Varying a minibinder against the repressor NrdR

The binder covered a mostly helical surface near the C-terminal end of the transcriptional repressor NrdR. Valines, leucines and aromatic rings lay there among charged side chains, with a short loop offering its backbone for hydrogen bonds. All structures and outcomes here were computed, and none was measured.

Target sequence: MKCPYCGHLDNKVIDSRINKDATITRRRRSCLACDQRFTTYERLEVMFPMLVKKDGRREAWDRHKLVVGIEKACEKRAVSRDKIDEFVDDIEHMLQDYGAKEISSSIVGEWVMERLPALDEVAYVRFASVYRQFKDVDEFMSELKNLLDARGGGDD

Starting binder: DEIFDRFAEAVVAGDVETIFELFNELGAGLDKKEFLKNQNEAKKLLLKRGKYEYYVFGIRQFNGIKAMKKKGYSKKEINKIIILYQKVEIKKLQ

Predicted complex (target, then binder):
Amino acid sequence: MKCPYCGHLDNKVIDSRINKDATITRRRRSCLACDQRFTTYERLEVMFPMLVKKDGRREAWDRHKLVVGIEKACEKRAVSRDKIDEFVDDIEHMLQDYGAKEISSSIVGEWVMERLPALDEVAYVRFASVYRQFKDVDEFMSELKNLLDARGGGDD
Amino acid sequence: DEIFDRFAEAVVAGDVETIFELFNELGAGLDKKEFLKNQNEAKKLLLKRGKYEYYVFGIRQFNGIKAMKKKGYSKKEINKIIILYQKVEIKKLQ
């Protein structure tokens, strides 16, 4: 930490205090060059990447949106709220570890679909159906054509 | 959606008869003998590759029927296309 009085980089902590909810540490520091004292604050930097939607818009990560989606998929299923929270916590850890400032919402959707069967297989089907919706019949017919082409021709 | 919720349970359970009934409630007009024959064969082959491949296959059928119904396809047209989809998937897996 650069001294605000002389610019020297070395200092010592002479006092530390934690605020009431333990989210901020206030430190009193003494510069090792000029002996001037200054105060610094430390807090956890919570870093989630911005979601990039299909239309290119950016949206802040919202845990609540995912929890509600999973709760709806688990409607009438024997899945506890604690299990849902644990599932969403795992997704959030993956977001924090992603290492980029932005992530495609489709990538997050794939992470959810890969892990959702371990929570509940019926919930997976419910969630995946929304994620895999065809906008119109042309999308479905295009998929059918792709399957026909993948057979390698000549085989009727 | 109550039809979809019943479908989700049926596809996970491997209950092809219930899937047939639900697709017809959705408006598909499926030929019973041909649909059940093909769906059971597709299920058999896809479960060998992984149960989620069968689930995705079923989801695509459900969503395809909804899209065709919304566009105004007839029951006969929907049956023809869904049967074709089953046959193409089976052939790909053989």

Binder helix 1 lay across the target's V122, V125 and R126, helix 4 ran from target P117 to F140, and helix 5 covered target L144, L147 and L148. Each mutant was made from the current lead, the best design up to that point, and compared with it.

1. I59N changed a helix 4 isoleucine that rested on target V125 and S129. The prediction placed it below the current lead. The asparagine could not be positioned reliably, but a polar amide probably made a poor partner for the valine.

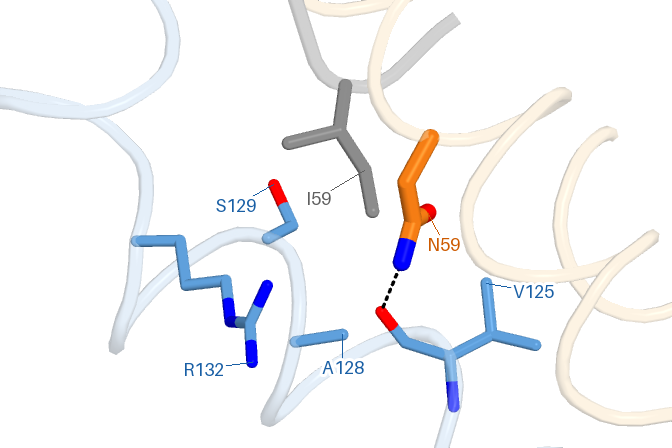
I59N beside target V125, A128, S129 and R132, with the old side chain gray, the new one orange and target residues blue. Throughout, dashed lines are the polar contacts of just the one model drawn; the discussion ignores those that don't recur across predictions.

2. V88A trimmed a helix 5 valine that touched target L144, L147 and L148. The modelled complex appeared more stable, and this mutant became the current lead. Alanine kept the latter two contacts, and binder L84 reached target L148, suggesting that a smaller side chain let the helix settle better.

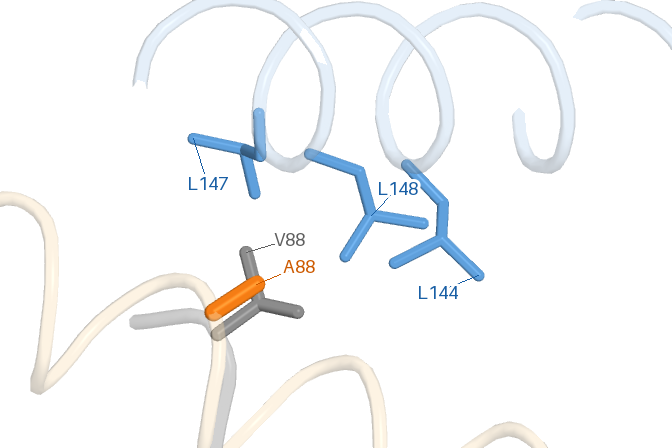
V88A with target L144, L147 and L148.

3. F4E put an acid in place of a helix 1 phenylalanine lying against target R126 and S129. The binder's grip was predicted to hold, and the lead stayed unchanged. Glutamate found no lasting partner, but binder Y52 gained a hydrogen bond to target E121. Either the ring contributed little or such adjustments offset its loss.

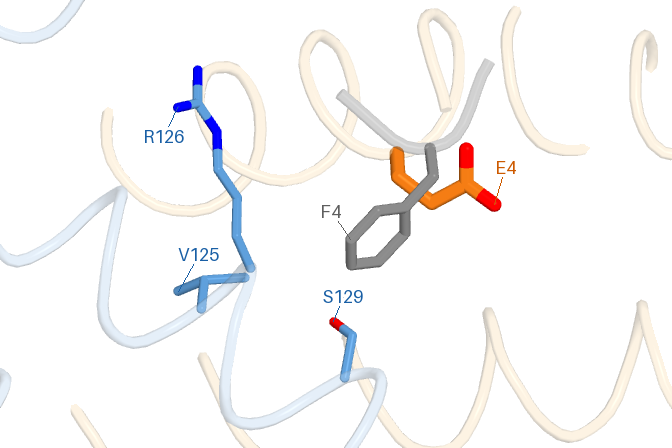
F4E with target V125, R126 and S129.

4. V12M lengthened a helix 1 residue that touched target E121 and V122. The substitution was predicted to reduce affinity. Methionine reached target V122 and V125, while binder A8 and V11 both lost V125, so the longer chain may have crowded out its neighbours.

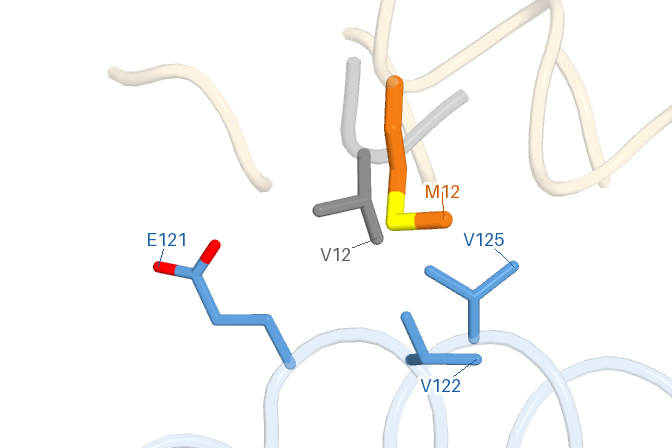
V12M with target E121, V122 and V125.

5. D5Q and K91E came together. In helix 1, D5 had formed a salt bridge with target R126, and in helix 5, K91 had leaned on target R151. The calculation ranked the pair below the current lead. Q5 hydrogen-bonded to R126 and E91 formed a salt bridge with R151, but binder N63 lost its bonds to the target backbone. That loss may have mattered, though neither substitution could be blamed alone.

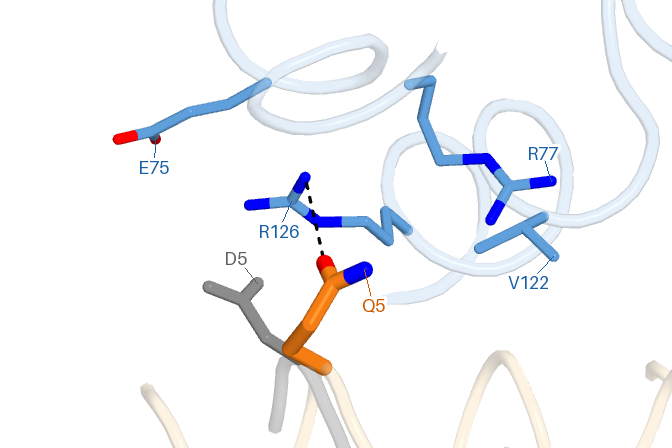
D5Q with target E75, R77, V122 and R126.

6. F4L exchanged the ring beside target R126 and S129 for a smaller hydrophobic side chain. The computed complex looked more stable, and F4L was carried forward. Leucine kept R126, while binder F7 met target V125 and binder I81 met target L144. It may have eased the fit while preserving packing that glutamate could not supply.

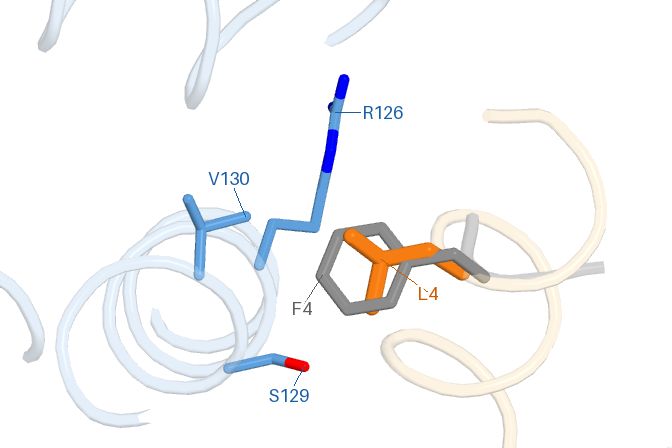
F4L with target R126, S129 and V130, the old binder overlaid on the new pose.

7. D5T removed the charge from the aspartate paired with target R126. Binding was expected to stay about the same, and the substitution was not kept. Threonine touched the arginine and hydrogen-bonded to it, apparently an adequate replacement for the salt bridge.

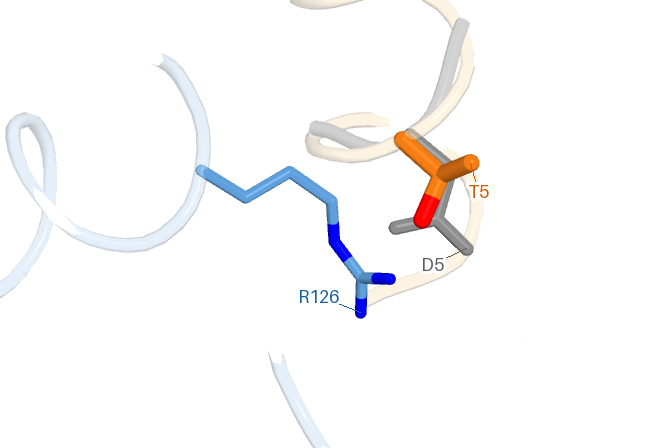
D5T with target R126.

8. E9K reversed the charge of a helix 1 glutamate that paired with target R77 and touched target V122. The change was computed to be affinity-neutral, leaving the lead in place. Lysine kept the valine contact without the salt bridge, which suggested that the bridge added little.

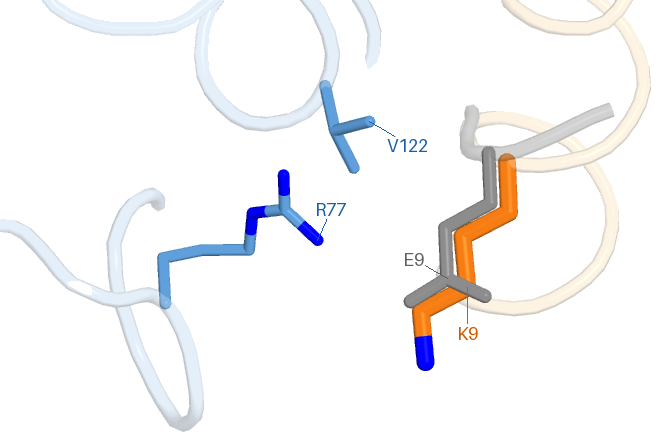
E9K with target R77 and V122.

9. L4I and V56A altered the leucine against target R126 and a helix 4 valine that grazed target Y124. Modelling put this mutant below the current lead. I4 touched target S129 instead, and A56 had no consistent contact. Isoleucine's branching near the backbone or the lost bulk at position 56 could have been responsible.

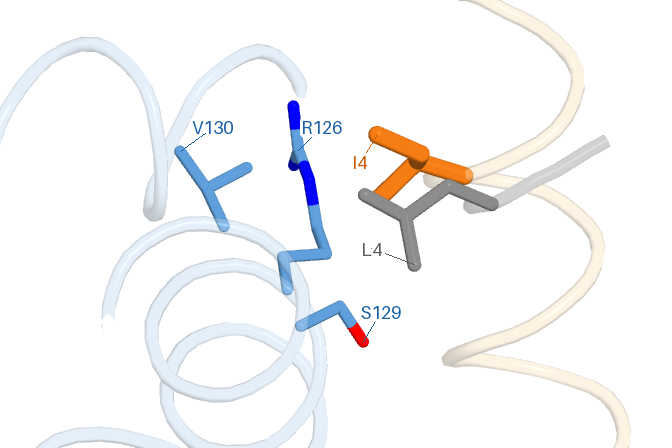
L4I with target R126, S129 and V130.

10. N63Y replaced a helix 4 asparagine that touched target Q133 and hydrogen-bonded to target S129, including its backbone. The predicted complex appeared less stable. Tyrosine still bonded to S129, but not to its backbone, and the binder shifted, taking its L4 off target R126. The ring was probably too large for this spot.

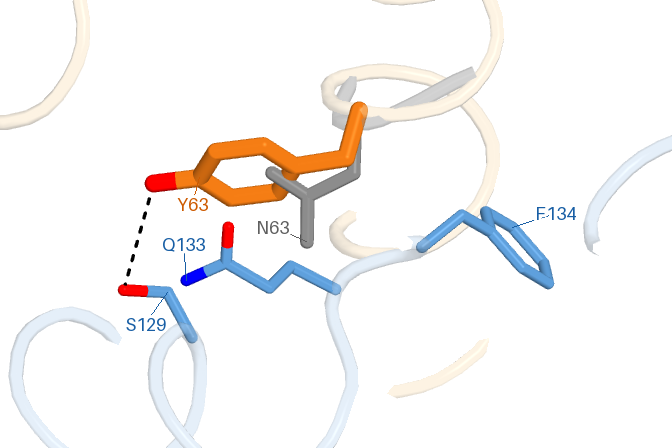
N63Y with target S129, Q133 and F134, the old binder overlaid on the new pose.

11. D5Y and Y55R changed the partner of target R126 and a helix 4 tyrosine that hydrogen-bonded to target E121 and covered Y124 and V125. The hold was predicted to be similar, and neither was kept. Y5 spread over target K76, R77, V122 and R126, while R55 retained the tyrosine's packing and formed a salt bridge with E121. Gains and losses may have balanced.

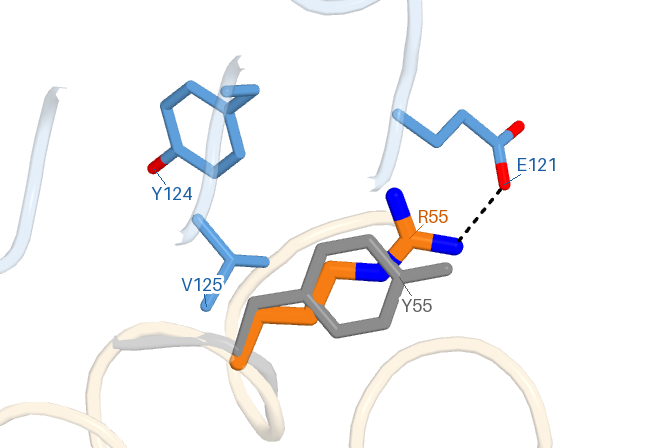
Y55R with target E121, Y124 and V125.

12. K48A shortened a helix 3 lysine that had no regular contact with the target. Its predicted effect on affinity was neutral, so the lead stood. Alanine also stayed clear of the target, and the contact changes elsewhere seemed to amount to little.

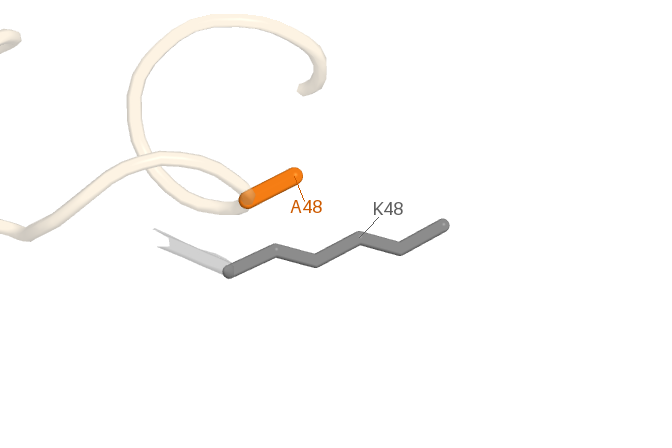
K48A, with no target residue near enough to draw.

13. V56M and I81L replaced the valine skimming target Y124 and a helix 5 isoleucine on target L144 and L148. The prediction placed the pair above the current lead, and both were kept. M56 lay against target R132, L81 met target M141, and binder M68 and K71 picked up target V137. Broader packing around the target's loop plausibly helped, but the credit could not be divided.

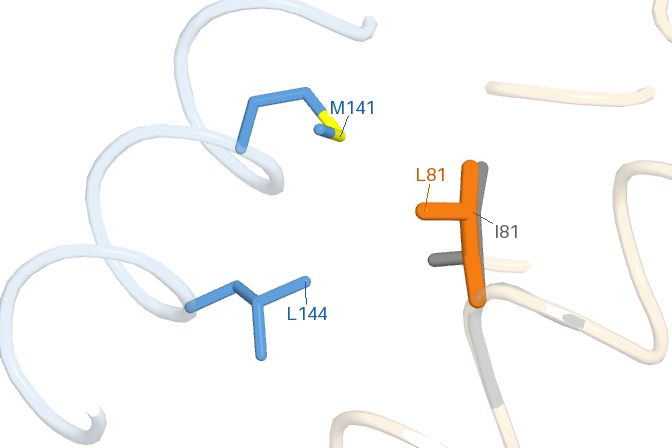
I81L with target M141 and L144, the old binder overlaid on the new pose.

14. G64A added a methyl group where helix 4 only brushed target F134 and F140. The modelled complex appeared as stable as the current lead, which was retained. Alanine settled against F140 while binder K51 lost its packing on target E121. There seemed to be room for a methyl, with no net benefit.

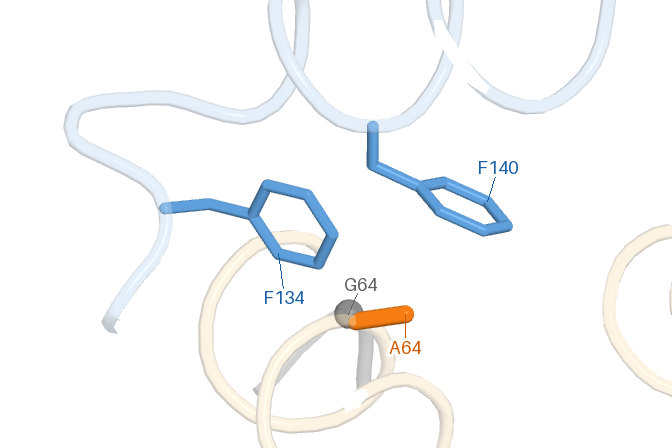
G64A with target F134 and F140.

15. N63H replaced the asparagine that now bonded to the backbone of target S129 and R132 and touched Q133 and F134. The grip was predicted to loosen. Histidine kept the S129 bond but lost R132, and binder L4 and D5 lost their packing on target R126. As with tyrosine, a ring here seemed to disturb helix 1.

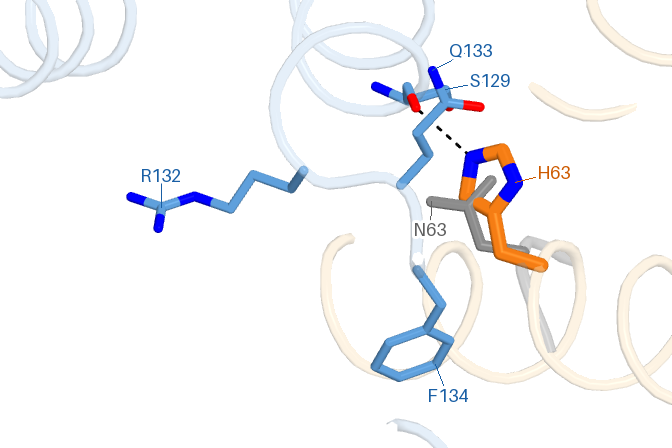
N63H with target S129, R132, Q133 and F134.

16. F7I and Y52F changed a helix 1 ring on target V125 and a helix 4 ring on target P117 and Y124. Together they lowered the computed affinity. F52 kept both partners, whereas I7 and binder V11 lost V125. This hinted at position 7, although the missing hydroxyl at 52 could also have mattered.

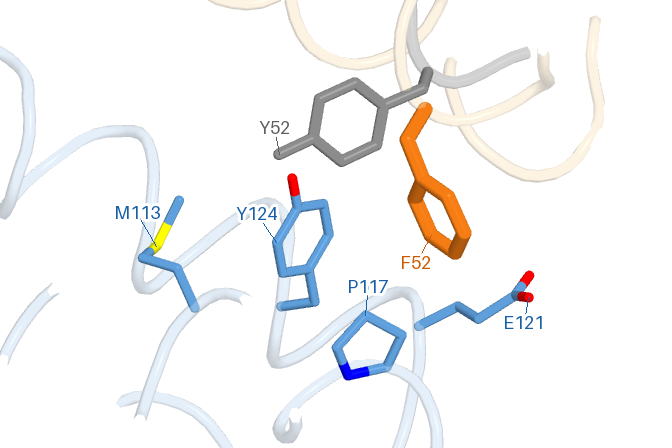
Y52F with target M113, P117, E121 and Y124.

17. Y85F removed the hydroxyl from a helix 5 tyrosine lying across target F140, L144 and L147. The calculation ranked it below the current lead. Phenylalanine lost L147, and binder M68 and K71 came off target V137. Other contacts formed, but the hydroxyl may have helped seat this side of the binder.

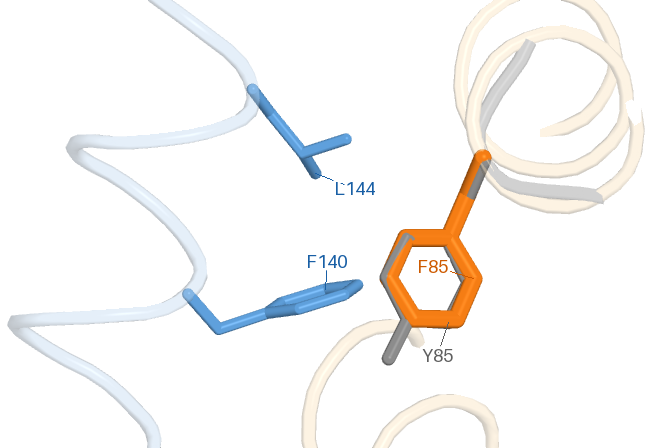
Y85F with target F140 and L144, the old binder overlaid on the new pose.

18. N63H and I82R altered the asparagine bonded to the target backbone and a helix 5 isoleucine just within reach of target F140. The modelled complex appeared far less stable. H63 again lost the bond to target R132, R82 found no steady partner, and binder L4, F7 and V11 lost packing on the target. Since N63H alone cost less, I82R probably added to the damage, though its contacts did not show how.

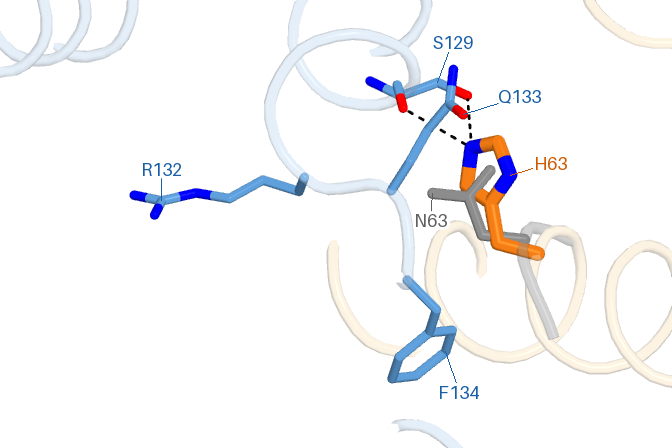
N63H in the double mutant, with target S129, R132, Q133 and F134.

The best design overall was mutant 13, carrying F4L, V56M, I81L and V88A. It ranked far above the start, and its interface was predicted with confidence.

Final binder: DEILDRFAEAVVAGDVETIFELFNELGAGLDKKEFLKNQNEAKKLLLKRGKYEYYMFGIRQFNGIKAMKKKGYSKKEINKLIILYQKAEIKKLQ

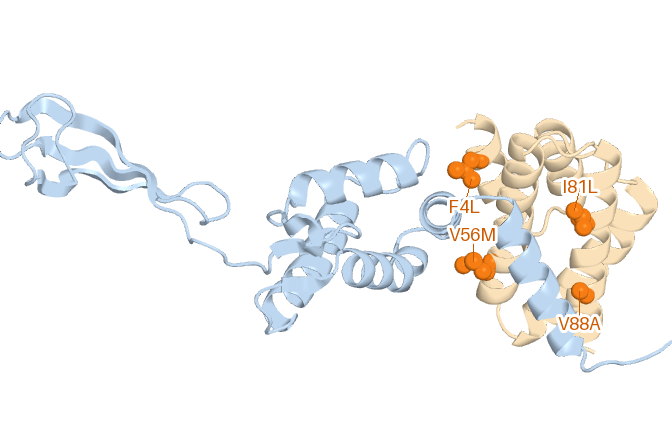
The final complex, with the target pale blue, the binder pale orange and side chains that differ from the start as orange spheres.

For this target, the predictions favored a close hydrophobic cover over its V122 and V125, supplied by binder F7, A8, V11, V12, Y55 and I59. At binder position 63, they preferred a compact asparagine able to hydrogen-bond to the target backbone. Against the target helix from F140 to L148, they favored tyrosine at binder position 85 and a small alanine at 88. Leucine did best at position 4, and binder M56 and L81 were favored as a pair.

Charge on the binder was more negotiable, since the salt bridge at either position 5 or 9 could go with little predicted effect. The changes to avoid were a polar amide at 59, a long side chain at 12, a ring at 63 (especially with arginine at 82) and loss of the hydroxyl at 85.